The binder covers a surface of a J domain-containing protein from Myxococcota, formed by the last helix of the sequence, the tail that follows it and a neighboring loop. The binder is an antibody Fv whose residues are marked HC (heavy chain) or LC (light chain) and numbered sequentially along each chain. All structures and binding effects are computational predictions, with no experimental measurements behind them.

Target sequence: MSYREARELARLRHELRQRLLSSHGDGAQAVLARFRQAAEVHSSTSPELRGEYERWKLRFELLMNAPRPN

Starting design: VH: EVQLVESGGGLVQPGGSLRLSCAASGFTFSKYVMSWVRQAPGKGPEWVANISPSGDSTHYVDSVKGRFTISRDNAKNSLYLQMNSLRAEDTAVYYCARGMGKSVNLHYWGQGTLVTVSS VL: DIQMTQSPSSLSASVGDRVTVTCRASEFINYQLNWYQQKPGKAPKVLIYAAFLLKSGVPSRFSGSGSGTDFTLTISSLQPEDFATYYCQQFYFYPTTFGQGTKLEIK

At the outset, LC CDR1, CDR2 and an adjacent framework residue meet the target helix around Phe60, Glu61 and Met64, and CDR1 also reaches the target loop at His24 and Gly27. HC CDR3 touches target Asn65 and Pro67, while LC CDR3 runs along the target tail from Pro67 to Asn70. Each candidate is built on the working design, the best so far, and compared with it.

The first candidate combines LC Y31T, F93Y and Y94K and is predicted to behave as a severely compromised binder. In the working design, LC Tyr31 lies against target Phe60 and Met64 and hydrogen-bonds to the Gly27 backbone, while LC Phe93 and Tyr94 hold the tail. The candidate cannot be placed reliably. Losing two aromatic rings may be costly, but no single swap can be blamed, and none is kept.

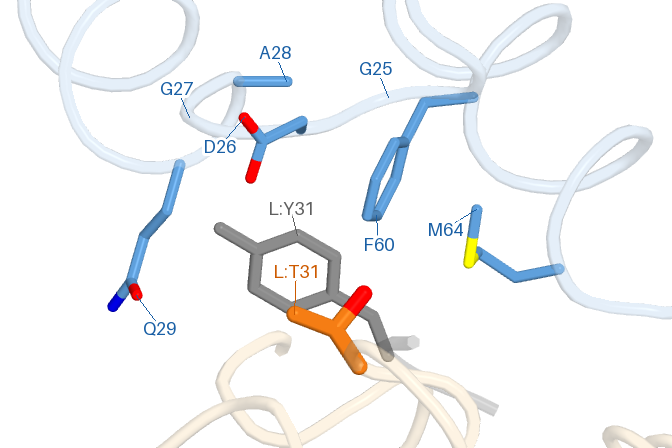
LC Y31T is overlaid on the earlier pose near target Gly27, Phe60 and Met64, with the old side chain gray, the new one orange and the target blue. In every panel, a dashed line is a polar contact in that particular model; the text counts only contacts that most of the models share.

Predicted binding by the HC M100D variant trails that of the working design. HC Met100, in CDR3, only grazes target Glu61. Aspartate would put a negative charge near that glutamate, so repulsion is a plausible cause, although the new geometry is uncertain. Methionine stays.

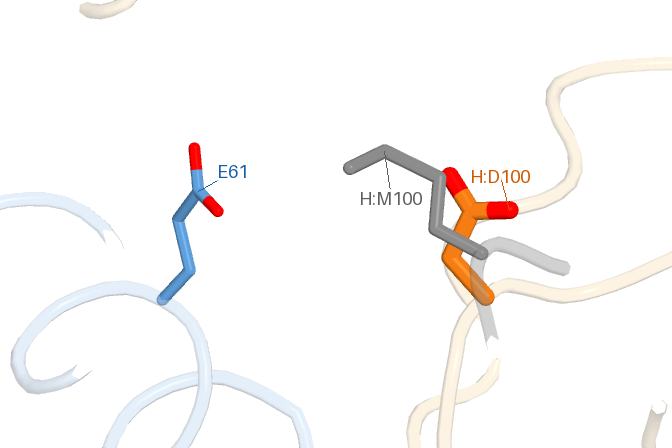
HC M100D is overlaid on the earlier pose beside target Glu61.

Versus the working design, the LC Q32Y variant is expected to be the weaker binder. LC Gln32, in CDR1, rests on target Met64 and hydrogen-bonds to its backbone. No dependable structure emerges for the candidate, but a bulky ring may be unable to fit where the flexible amide does. The swap is dropped.

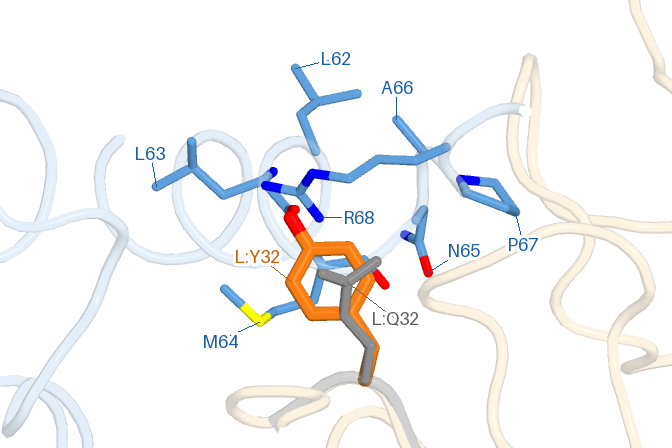
LC Q32Y is overlaid on the earlier pose along target Leu62 to Arg68.

The LC Y92D variant, set against the working design, is computed to be a weaker binder and is discarded. LC Tyr92, in CDR3, lies against target Arg68, and their backbones share a hydrogen bond. An aspartate near an arginine might suggest a salt bridge, yet the candidate has no well-defined binding mode. The short side chain perhaps gives up more in packing than its charge returns.

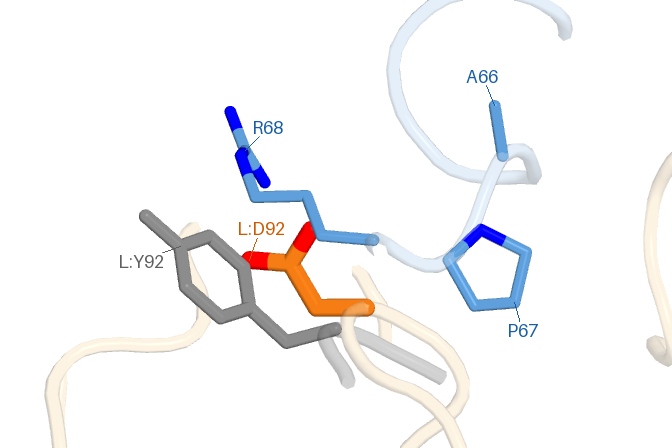
LC Y92D is overlaid on the earlier pose near target Ala66, Pro67 and Arg68.

For HC S54K with LC Q32N and T96S, the predicted verdict on binding is unfavorable. HC Ser54, in CDR2, has no lasting contact with the target, whereas LC Gln32 bonds to the target Met64 backbone and LC Thr96 touches target Pro67. Both LC swaps keep the polar group but remove a carbon, which could leave those contacts out of reach. The pose is uncertain and the effects cannot be separated, so this remains an inference. All three swaps are set aside.

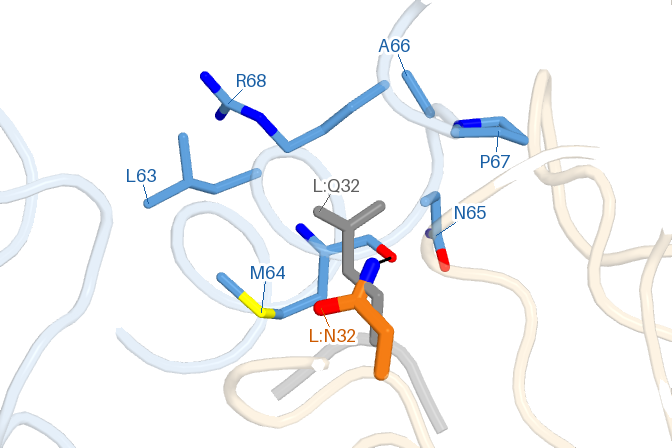
LC Q32N is shown with target Leu63 to Arg68.

With LC Y49L, Y94S and T96Y, the modelled hold on the target is far looser than that of the working design. LC Tyr49, a framework residue, contacts target Glu61 and forms a hydrogen bond to it that a leucine side chain cannot make. LC Tyr94 and Thr96 both sit against target Pro67, so shrinking one and enlarging the other may spoil the fit around the proline. No trustworthy pose distinguishes these possibilities, and the swaps are rejected.

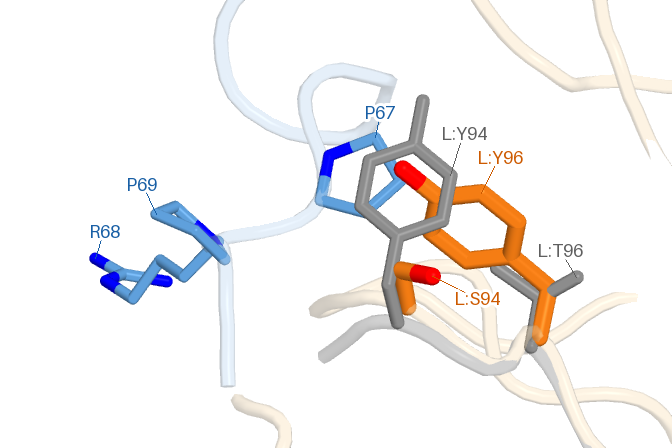
LC Y94S and T96Y are overlaid on the earlier pose beside target Pro67, Arg68 and Pro69.

Variant LC F93L is predicted to behave much like the working design. Leucine lies against target Arg68 as phenylalanine does, suggesting that this contact does not need an aromatic ring. Elsewhere, LC Tyr49 gains a hydrogen bond to target Lys57, and LC Ala50 loses touch with target Met64. With no clear gain, the swap is not carried forward.

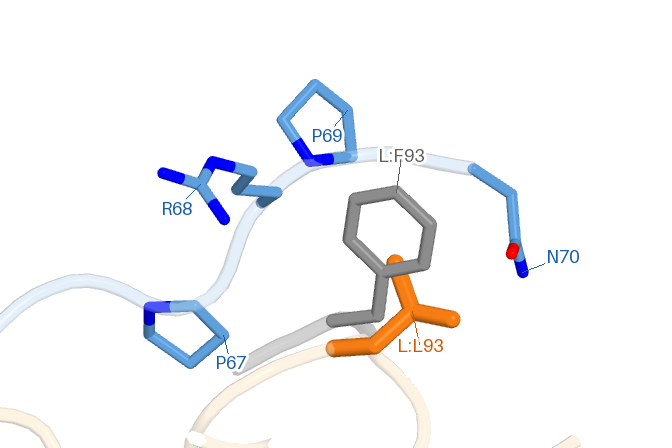
LC F93L is shown with target Pro67 to Asn70.

Computed binding by the LC Y92W variant falls behind that of the working design. Tryptophan preserves the aromatic character of LC Tyr92 and could in principle stack on target Arg68, but the candidate does not settle into a reliable pose. The wider ring may disturb the backbone pairing with the tail. Aromatic character alone appears insufficient, and tyrosine stays.

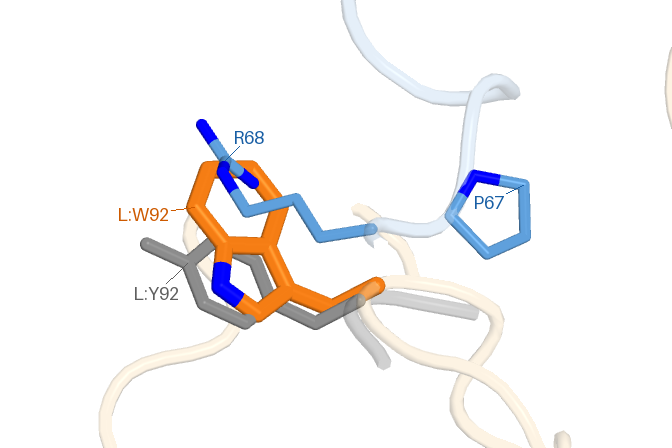
LC Y92W is overlaid on the earlier pose beside target Pro67 and Arg68.

Compared with the working design, the LC Y92V variant is predicted to be the weaker binder. Valine is hydrophobic, but it is short and branches close to the backbone. It may therefore cover less of target Arg68 than tyrosine does, though its actual contacts are unresolved. The working design is unchanged.

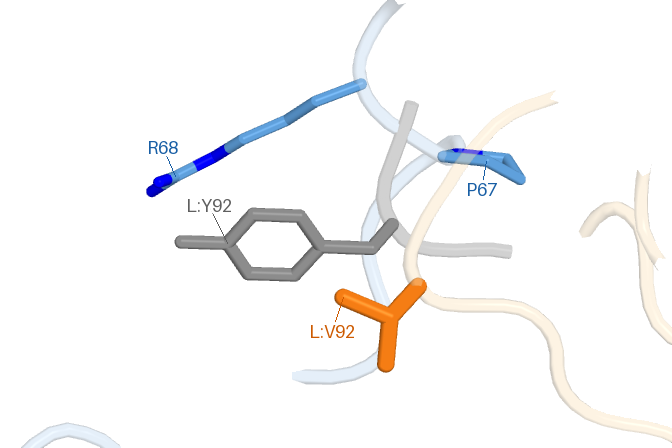
LC Y92V is shown with target Pro67 and Arg68.

The candidate carrying LC Y31N, F93I and T96G is modelled as a weaker binder than the working design. The swaps remove the ring that meets target Phe60 and Met64, alter the residue against target Arg68 and delete a side chain touching target Pro67. Since leucine is tolerated at LC position 93, the other two swaps are the likelier causes, but neither is isolated and the complex is poorly defined. None is retained.

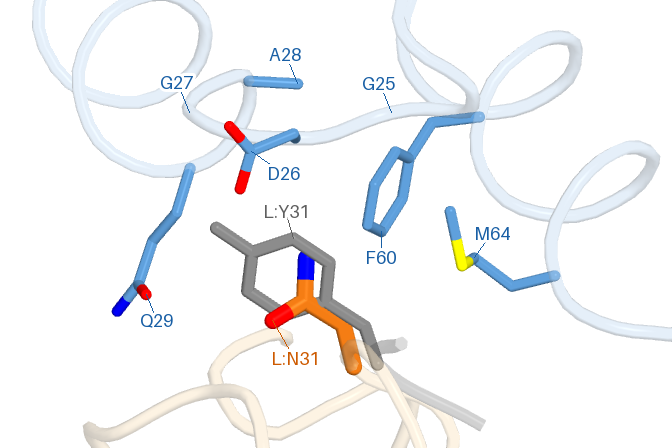
LC Y31N is shown with target Gly25 to Gln29, Phe60 and Met64.

Looking at HC V104P and H107Q together with LC F93L, the computed verdict is unfavorable. HC Val104 rests against target Pro67, HC His107 makes no consistent contact, and the LC swap is about neutral alone. Suspicion therefore falls on the new proline, which could constrain the shape of HC CDR3, although no reliable structure confirms this. The candidate is set aside.

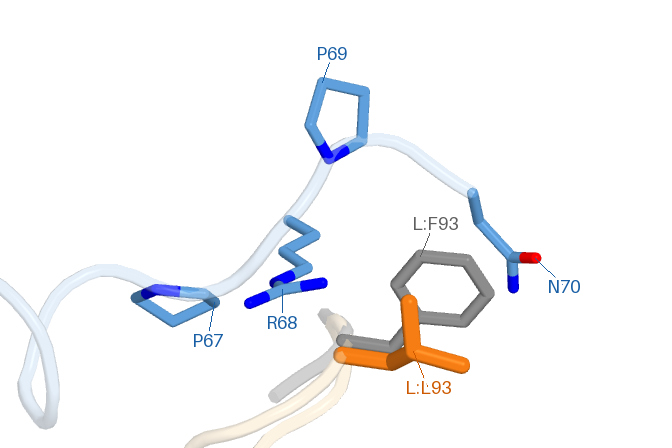
LC F93L is shown in this candidate with target Pro67 to Asn70.

Judged against the working design, the HC S103L variant has a firmer predicted hold on the target. HC Ser103, in CDR3, touches only target Asn65, whereas leucine keeps that contact and extends to Glu61 and Leu62. The added nonpolar contact with the helix apparently outweighs the loss of the hydrogen bond from LC Gln32 to the target Met64 backbone. HC S103L enters the working design.

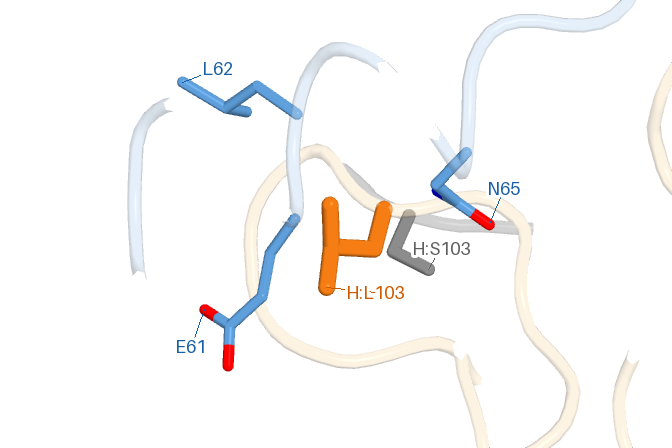
HC S103L is shown with target Glu61, Leu62 and Asn65.

The variant combining HC M100K with LC Y92R and F93S is predicted to behave as an improved binder. HC Lys100 forms a salt bridge with target Glu61, which methionine scarcely reaches, and this fits the unfavorable result with aspartate at the same position. LC Arg92 keeps the backbone hydrogen bond to target Arg68 despite bringing two positive charges close together. LC Ser93 still touches that arginine, and LC Asp1 gains a hydrogen bond to target Asn70. The salt bridge is a plausible source of the gain, but no candidate tests it alone. All three swaps join the working design.

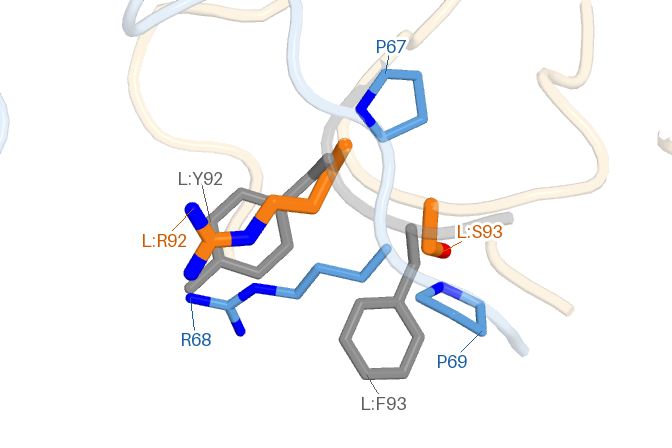
LC Y92R and F93S are shown with target Pro67, Arg68 and Pro69.

Predicted binding by the LC N30Y variant far surpasses that of the working design. LC Asn30, in CDR1, hydrogen-bonds to the target His24 backbone and touches Met64. Tyrosine gives up that bond and lies against target His24, Asp26 and Met64, spanning loop and helix. Around it, LC Gln32 and Arg92 gain hydrogen bonds to target His24, and LC Glu27 gains a salt bridge with target Arg68. These changes seem to outweigh the contacts lost from HC Val104 and the HC Asn105 backbone to target Asn65, and from LC Ala50 to target Phe60. The swap is kept.

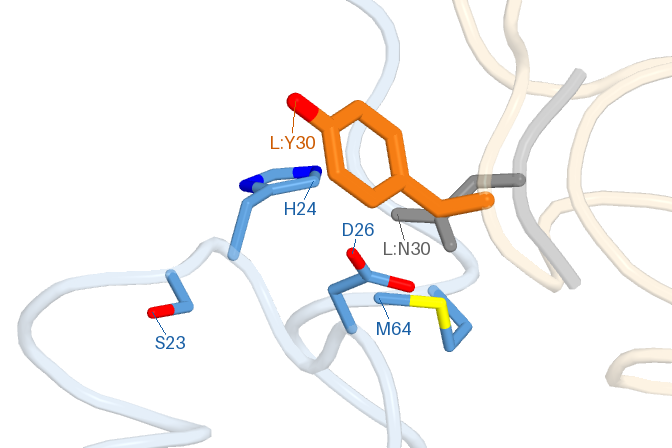
LC N30Y is shown with target Ser23, His24, Asp26 and Met64.

Versus this working design, the candidate with LC F28I, Y31F and S93L is expected to be much the weaker binder. LC Phe28 only brushes target Asp26, and isoleucine makes no stable contact. LC Phe31 still meets target Phe60 and Met64 but touches Gly25 in place of Gln29. LC Leu93 rests on target Arg68 without the hydrogen bond that serine makes in the working design. LC Ala50 regains target Phe60, but the LC Glu27 salt bridge disappears and LC Tyr30 loses target Asp26 and Met64. The swaps may thus unsettle their neighbors, though their individual shares are unknown, and none is adopted.

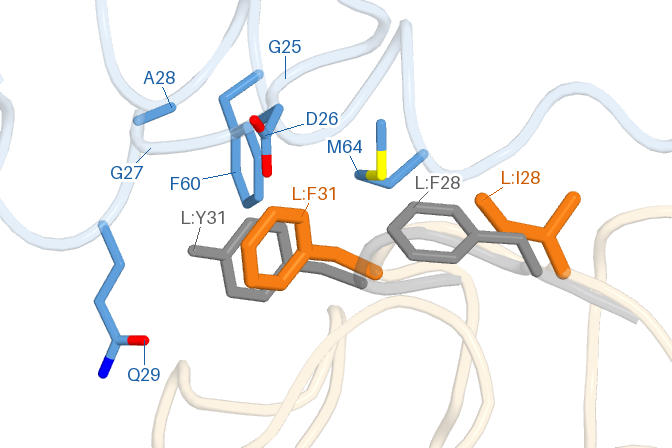
LC Y31F and F28I are shown with target Gly25 to Gln29, Phe60 and Met64.

The best design overall carries HC M100K and S103L with LC N30Y, Y92R and F93S. It is predicted to bind far better than the starting design, and its interface is modelled with confidence.

Final design: VH: EVQLVESGGGLVQPGGSLRLSCAASGFTFSKYVMSWVRQAPGKGPEWVANISPSGDSTHYVDSVKGRFTISRDNAKNSLYLQMNSLRAEDTAVYYCARGKGKLVNLHYWGQGTLVTVSS VL: DIQMTQSPSSLSASVGDRVTVTCRASEFIYYQLNWYQQKPGKAPKVLIYAAFLLKSGVPSRFSGSGSGTDFTLTISSLQPEDFATYYCQQFRSYPTTFGQGTKLEIK

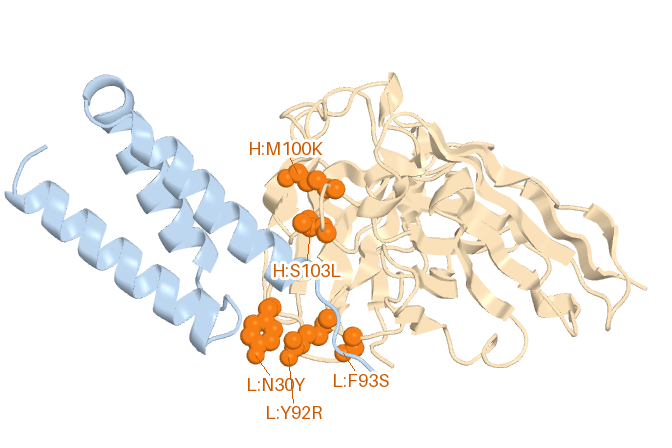
The final complex is shown with the target pale blue, the binder pale orange and the side chains that differ from the start as orange spheres.

On this target, the predictions favor side chains that extend contact across the helix and neighboring loop. The clearest cases, each isolated by a single swap, are tyrosine at LC 30, between target His24 and Met64, and leucine at HC 103, against target Glu61, Leu62 and Asn65. LC Tyr31, Phe52 and Leu53 provide hydrophobic cover for target Phe60, and LC 32 does best with glutamine among the residues tried. Target Glu61 appears to suit a positive charge at HC 100, alongside a hydrogen bond from LC Tyr49.

Along the tail, the favored design pairs the backbones of LC 92 and 94 with target Arg68, places LC Glu27 and Ser93 as its polar partners, and surrounds target Pro67 with HC Val104, LC Tyr94 and LC Thr96. LC 92 accommodates tyrosine or, in combination with other swaps, arginine. The predictions disfavor aspartate at HC 100, tyrosine at LC 32, and aspartate, valine or tryptophan at LC 92. They also argue against replacing LC Tyr31, Tyr49, Tyr94 or Thr96, or putting proline at HC 104, although that evidence comes only from combined swaps.